# An arginine-rich face of a ModE-family regulator and a minibinder against it

An arginine projects from a helix of our target, with a second arginine right beside it. Each offers a binder two things: a positive tip for pairing with acids, and a long stem for nonpolar contact. The protein is a putative ModE-family transcriptional regulator from Pseudomonadota, possibly just one domain of it.

The target sequence: MMNDPRISLRLHFESGLTFGRGKADLLQAIDEEGSISAAGRRMGMSYRRAWSLVEEMNLHFATPLVDSSRGGAKGGGAQLTERGRQALSDYRALEALLRDQGAGLLARLRGSQRSASS

We began with this 92-residue minibinder: PDAEERADLALFARLGLSKAAVDEVEARLRERFKPRGIDVALDPREEGDRVELEVDLGDSDGGAPRRIRVRATTDPDALVEEAYRAIERAIR

The predicted pose of the binder on its target:
């Protein structure tokens, strides 16, 4: 039948940082690619935008999420820090909690939608 | 970042834009669009023998990416205005 509505989870921190699926996906892509630039390309981002998002995250967390100190002349050479892996894991766990624990509520909201039949 | 940054800056230089100018334009655009949840960066693209300039924009979380071609100019004030108008048309 109809699928449940998709959930878009975005955290708004008092510092002004927002952190949602896009930043989580970027962290995951960095972990898989080993490079901020390659991760950005995979997500359709320019080099400058991918780096800007990483810099924003590193500025707003108490310790950096991404370590790019090993990049050097090859361009890339980035990895998640312990904090970065934890942030990604926590975000994914929150998404799963909403989906799993909210299934009944989501189904009820879906069932209340106006029918598309004419 | 060193090799990819240098390649990126070389393309900007072909458009007559220094790193400082690019950083300034981006900062001014980000300041105007951040309250609206829009993130912005400039992206030079090599197209055949030419370099074209795009605005890379999306939500503040890296989602909903979109590219908008803009007319390159060497004056930072004019470039901010050109990019601002192009973004406004795209998101209206």
């Amino acid at each position: 039948m109809m699928n449940d509505p998709r959930i878009s989870l975005r955290l708004h921190f008092e510092s002004g940082l927002t952190f949602g699926r896009g930043k989580a996906d970027l962290l995951q892509a960095i972990d898989e690619e080993g490079s901020i630039s390659a991760a950005g390309r995979r997500m359709g981002m320019s080099y400058r935008r991918a780096w800007s998002l990483v810099e924003e995250m590193n500025l707003h967390f108490a310790t950096p999420l991404v370590d790019s100190s090993r990049g050097g002349a090859k361009g890339g050479g980035a990895q998640l820090t312990e904090r970065g892996r934890q942030a990604l894991s926590d975000y994914r766990a929150l998404e799963a909690l909403l989906r799993d624990q909210g299934a009944g509520l989501l189904a009820r909201l879906r069932g209340s939608q106006r029918s598309a039949s004419s | 970042p060193d090799a990819e940054e240098r390649a990126d800056l070389a393309l900007f230089a072909r458009l007559g834009l220094s790193k400082a100018a690019v950083d300034e334009v981006e900062a001014r655009l980000r300041e105007r669009f951040k309250p609206r949840g829009i993130d912005v960066a400039l992206d030079p693209r090599e197209e055949g023998d030419r370099v074209e300039l795009e605005v890379d924009l999306g939500d503040s979380d890296g989602g909903a990416p979109r590219r908008i071609r803009v007319r390159a100019t060497t004056d930072p004030d004019a470039l901010v205005e050109e990019a601002y108008r192009a973004i406004e048309r795209a998101i209206r």

Everything we say about structure and binding came from computer prediction, with nothing measured at the bench.

Those arginines were the target's Arg48 and Arg49. The binder surrounded the first with Phe12, Val22, Asp23 and Glu26, and met the second with Asp39, Ala41 and Asp56. On one flank, binder Glu4 paired with target Arg41. On the other, binder Asp59 paired with target Arg10, while binder Asp61 hydrogen-bonded to the target backbone from Gly20 to Lys23.

A script chose the mutations, all in the binder. Each candidate was built on and compared with the reference, meaning the best design so far. Since mutations came in threes, our explanations are inferences.

## L57Y/D61N/P65K

With L57Y/D61N/P65K, the modelled interface deteriorated. Binder Asp61 had bonded along the target's Gly20 to Lys23, whereas Asn61 reached target Ser8 instead. Backbone amides are good partners for a carboxylate, so losing that charge may have loosened the loop. Binder positions 57 and 65 stayed marginal, and we kept the starting design.

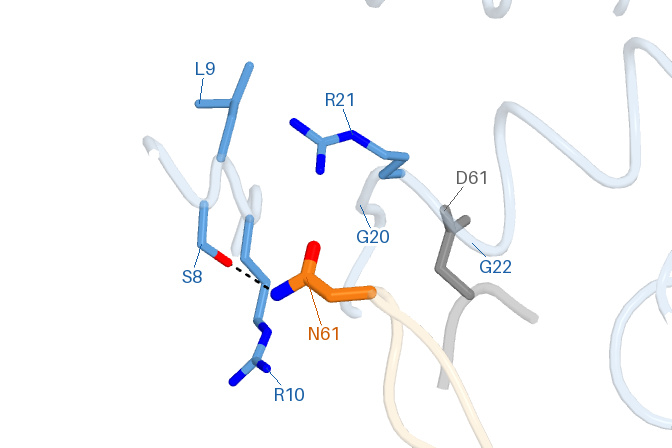
D61N near target Ser8 and Gly20 to Gly22, with the old binder laid onto the new pose, the old side chain gray, the new one orange and target residues blue. Only one of the repeated predictions is pictured each time, with dashes for its possible hydrogen bonds; some don't hold up in repeat predictions, and the text doesn't count them.

## D2R/D59S/S60K

D2R/D59S/S60K ranked far lower, and the prediction could not place the binder reliably. Serine removed the strand acid that had paired with target Arg10, while the other two mutations added positive charge. Against so basic a surface, both kinds of change were plausibly unfavorable.

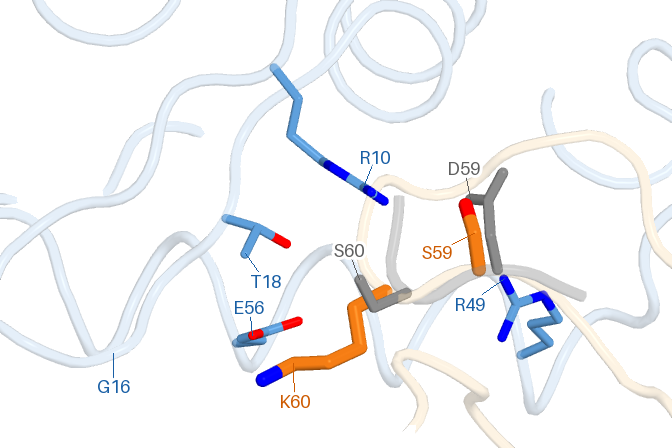
S60K and D59S with target Arg10, Thr18 and Arg49.

## F12Y/V22L/P65M

The modelled interface deteriorated sharply with F12Y/V22L/P65M. The binder's larger helical residues, Tyr12 and Leu22, still lay against target Arg48, and Met65 had no consistent partner. Binder Asp56 lost its salt bridge to target Arg49. Extra bulk may have shifted the fit, but the contacts hardly explained so large a drop.

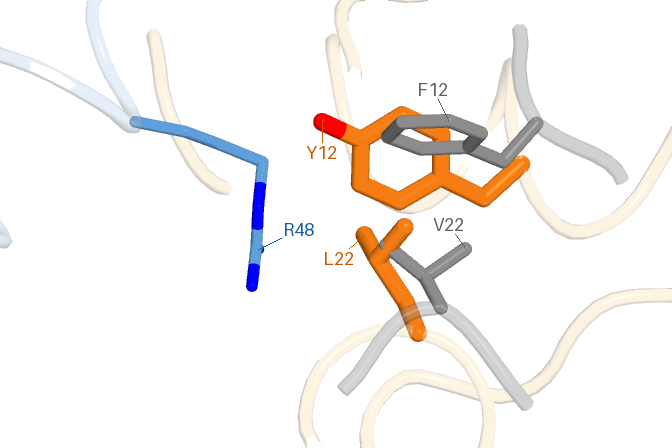
F12Y and V22L beside target Arg48.

## F12L/D39H/G58K

F12L/D39H/G58K also ranked far lower, leaving the binder's position uncertain. Leucine replaced the aromatic ring beside target Arg48, histidine removed an acid paired with target Arg49, and lysine put positive charge near that same Arg49. Both central arginines may have suffered at once.

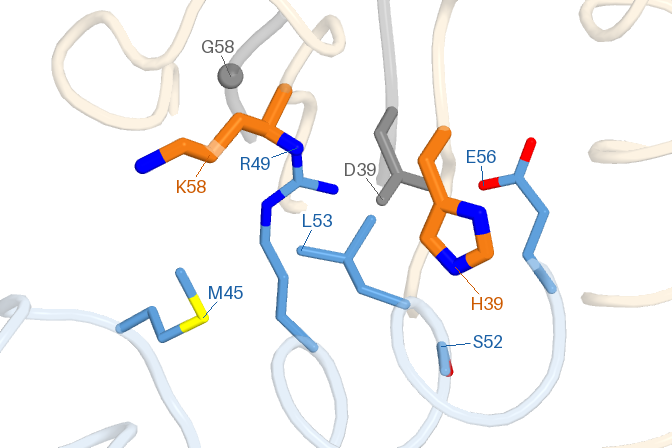
D39H and G58K with target Arg49, Ser52 and Leu53.

## D8N/F12E/P65F

For D8N/F12E/P65F, the ranking fell steeply and no dependable complex emerged. Binder Asp8 and Pro65 had only grazed the target, but Phe12 had rested against target Arg48. Glutamate could complement an arginine's charge, yet it would lack the ring's broad, flat surface.

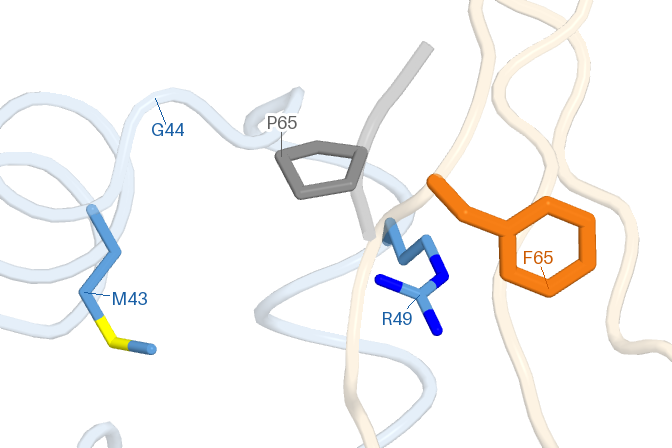
P65F near target Met43, Gly44 and Arg49.

## L42K/G58E/D61E

The candidate with L42K/G58E/D61E ranked much lower, without a trustworthy binding arrangement. Lysine brought positive charge near target Arg48, and a glutamate replaced a strand glycine close to target Arg49. Binder Glu61 preserved the loop's charge, but its extra carbon may have overshot the backbone that aspartate reached.

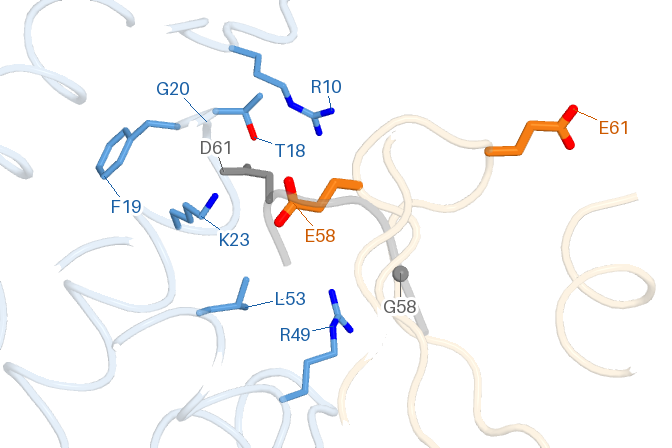
D61E and G58E near target Gly20, Lys23 and Arg49, with the variant laid onto the earlier design's pose.

## D8N/R30Y/D61S

Under D8N/R30Y/D61S, the modelled interface deteriorated greatly. Binder Ser61 held backbone-to-backbone bonds with target Gly22 and Lys23 but lost the rest of aspartate's hydrogen bonding. Binder Asn8 and Tyr30 made only glancing contact. Farther off, binder Asp39 and Asp56 both lost their salt bridges to target Arg49, and Asp39 sat near the like charge of target Glu56, suggesting a wider shift.

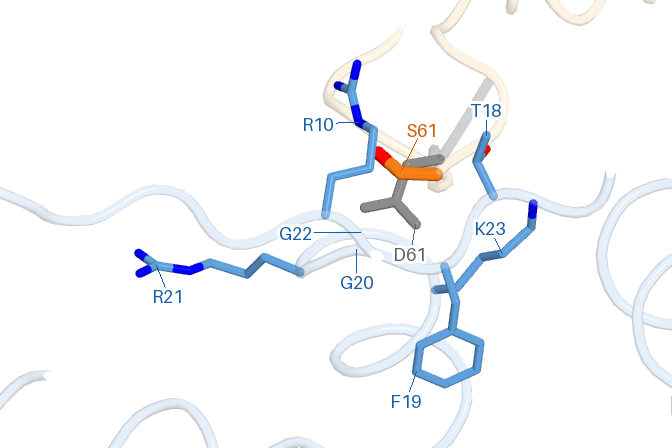
D61S with target Arg10 and Gly20 to Lys23.

## D23H/D59A/D61E

D23H/D59A/D61E ranked far below the reference, and its docking was unresolved. It removed the binder acids that had paired with target Arg48 and Arg10, and again lengthened the side chain facing target Gly20 to Lys23. With all these places disturbed, we could not single out a cause.

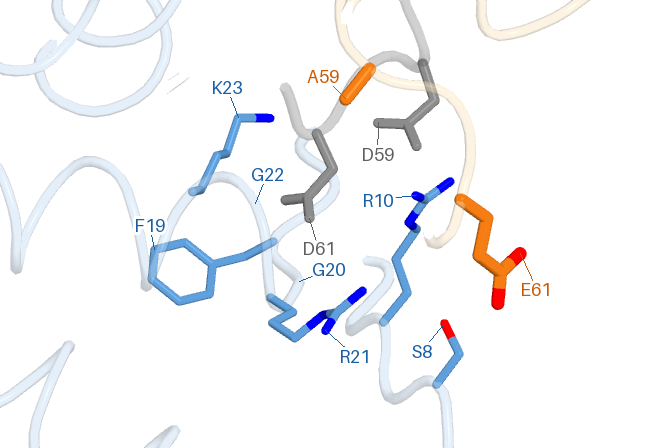
D61E and D59A near target Arg10 and Gly20 to Lys23, with the variant laid onto the earlier design's pose.

## D8Q/S60D/A83V

With D8Q/S60D/A83V, the modelled interface improved. Binder Ser60 had offered a backbone hydrogen bond to target Lys23. Asp60 kept it, and added a salt bridge to target Arg10 and a hydrogen bond to target Thr18. On the first helix, binder Gln8 settled against target Arg48, while Val83 made no lasting target contact.

The new acid seemed the likeliest contributor, though it was not tested alone. We carried all three mutations forward in the new reference.

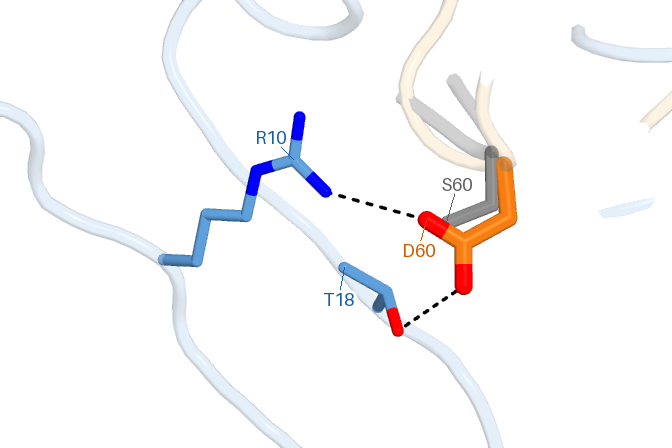
S60D with target Arg10 and Thr18.

## D2S/E26D/G63L

D2S/E26D/G63L ranked about level with that reference. Binder Ser2 gave up contact with target Gly75 and Gly76. The shorter Asp26 kept the salt bridge to target Arg48 but lost the close fit against it, while binder Leu63 gained contact with target Gly22. Gains and losses may have cancelled, and the reference stood.

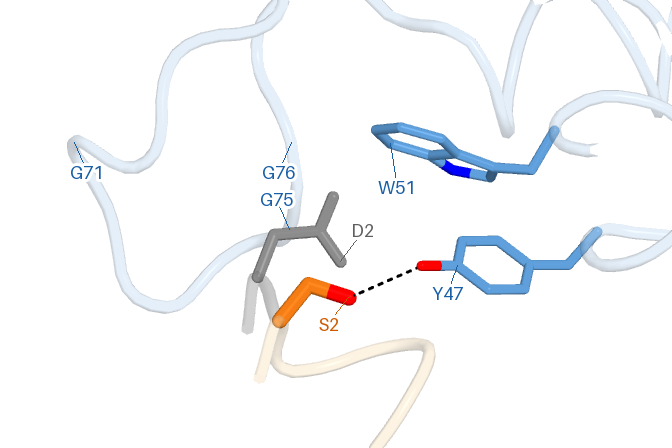
D2S near target Tyr47, Gly75 and Gly76.

## E4R/D59E/G63A

A large deterioration of the modelled interface followed E4R/D59E/G63A. Binder Glu4 had formed a salt bridge with target Arg41, and Arg4 now set positive against positive there. Binder Glu59 kept its backbone bond to target Arg49 but lost the pairing with target Arg10, so charge alone was apparently not enough. Binder Ala63 only brushed target Gly22, and the helices lost contacts with target Tyr47 and Arg48.

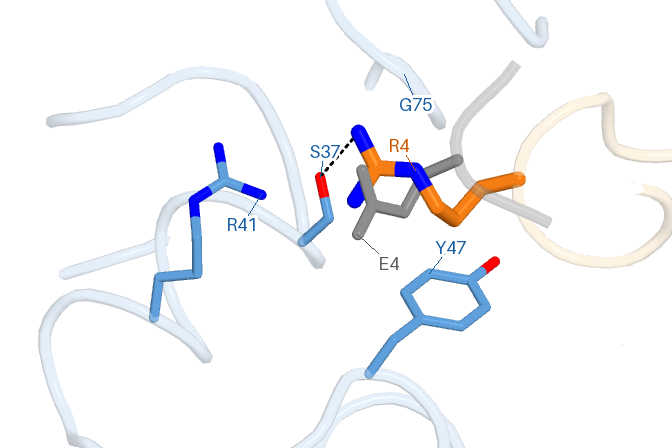
E4R with target Ser37, Arg41 and Tyr47.

## E4R/E26Q/D59E

E4R/E26Q/D59E ranked far lower too, and gave no reliable complex. It repeated the charge reversal and the lengthened acid, and also neutralized binder Glu26. Glutamine could hydrogen-bond to target Arg48, but could not replace the salt bridge.

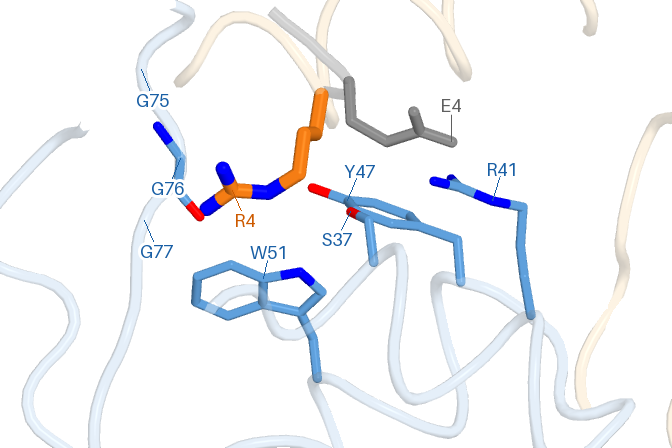
E4R near target Arg41, Tyr47 and Trp51.

## E4R/D39E/D56N

The modelled interface deteriorated markedly with E4R/D39E/D56N. Binder Arg4 again faced target Arg41, and Asn56 traded a salt bridge to target Arg49 for a hydrogen bond. The longer binder Glu39 reached both target Lys23 and Arg49, yet binder Asp59 and Asp60 both let go of target Arg10. One new pairing evidently did not offset these changes.

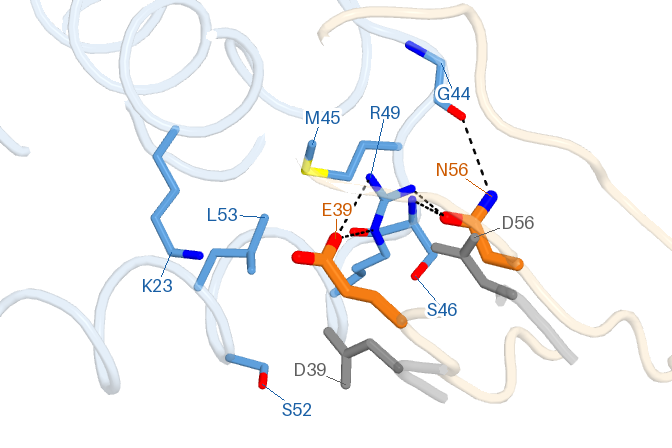
D56N and D39E with target Lys23, Ser46 and Arg49.

## E5K/D56E/D60N

E5K/D56E/D60N dropped far down the ranking. Binder Glu56 preserved aspartate's bonds to target Ser46 and Arg49, and binder Lys5 still leaned on target Tyr47. The clear loss was at binder position 60, where asparagine no longer engaged target Arg10 or Thr18. That supported a role for the loop acid, though reversing the charge at position 5 may also have hurt.

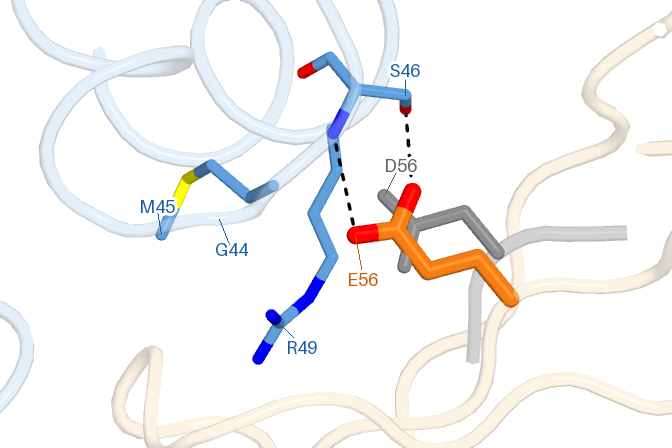
D56E with target Met45, Ser46 and Arg49.

## E26I/D56S/D60R

With E26I/D56S/D60R, the candidate ranked far lower and the prediction found no convincing placement. These mutations stripped away acidic partners of target Arg48, Arg49 and Arg10, respectively. The binder's new Arg60 would probably also repel Arg10.

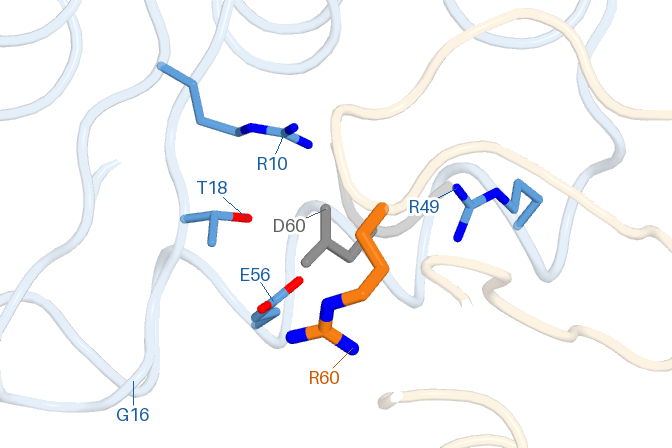
D60R near target Arg10, Thr18 and Arg49.

## D2E/F12I/R67S

D2E/F12I/R67S made the modelled interface deteriorate severely. None of the new residues held a consistent target contact, whereas binder Asp2 had touched target Gly75 and Gly76, and Phe12 had covered target Arg48. Binder Arg67 had been peripheral already. Binder Glu4, Glu5 and Val22 also lost contacts, as though the helices had eased away without the ring.

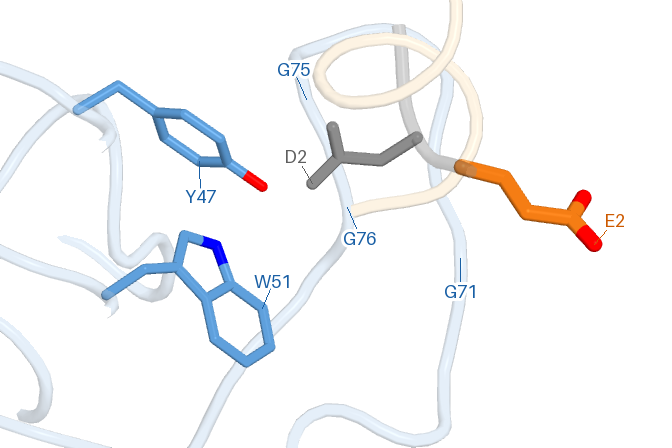
D2E near target Tyr47, Gly75 and Gly76.

## Q8I/G63L/R67K

Q8I/G63L/R67K ranked higher. Binder Gln8 had lain against target Arg48, and Ile8 instead met target Tyr47, whose ring suits a nonpolar neighbor. Binder Leu63 covered target Gly22, Lys67 stayed at the fringe, and Asp39 drew closer to target Arg49.

Added nonpolar contact with the acids intact was a plausible explanation. G63L had also appeared in a candidate that ranked level, so we could not credit it alone. This candidate became the reference.

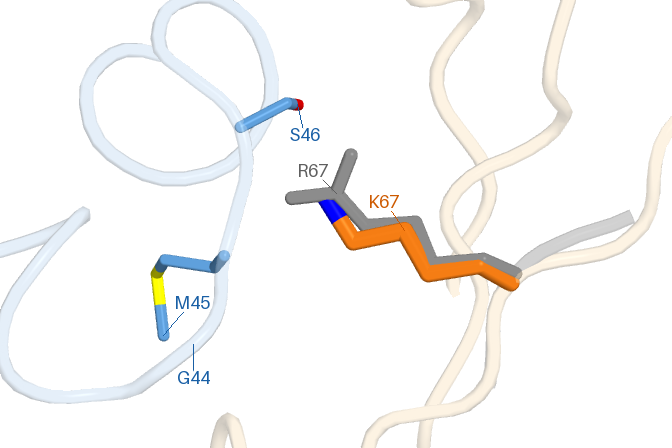
R67K near target Gly44, Met45 and Ser46.

## What this target wants from a binder

That last reference was the best design overall. It ranked far higher than the start and had a confidently predicted interface, carrying D8I/S60D/G63L/R67K/A83V relative to the starting sequence.

The final sequence: PDAEERAILALFARLGLSKAAVDEVEARLRERFKPRGIDVALDPREEGDRVELEVDLGDDDGLAPRKIRVRATTDPDALVEEVYRAIERAIR

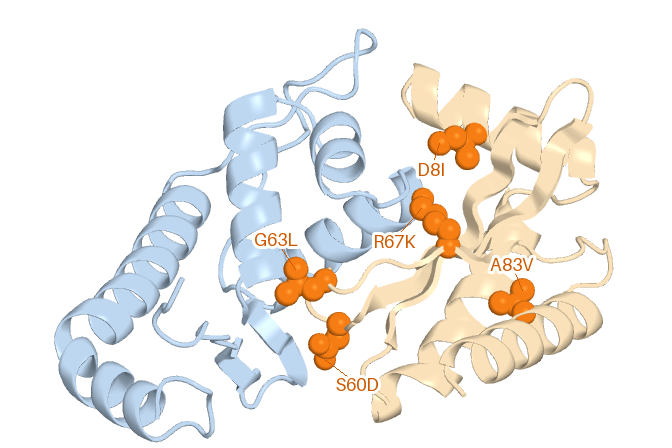
The whole final complex, with the target pale blue, the binder pale orange and side chains that differ from the start as orange spheres.

The predictions favored acids placed against the target's arginines: binder Glu4 for Arg41, Asp23 and Glu26 for Arg48, Asp39 and Asp56 for Arg49, and Asp59 and Asp60 for Arg10. Length appeared to matter at binder positions 59 and 61, where every candidate replacing aspartate ranked lower, even with glutamate. Binder Asp61 served the target backbone from Gly20 to Lys23.

Around those charges, the predictions favored close nonpolar contact: binder Phe12 and Val22 at target Arg48, Ile8 at target Tyr47, and Leu63 at target Gly22. They disfavored candidates that replaced Phe12, neutralized the paired acids, or brought new positive charge toward the target's arginines. These preferences came from combined mutations, and whether any of the designs really binds remains unknown.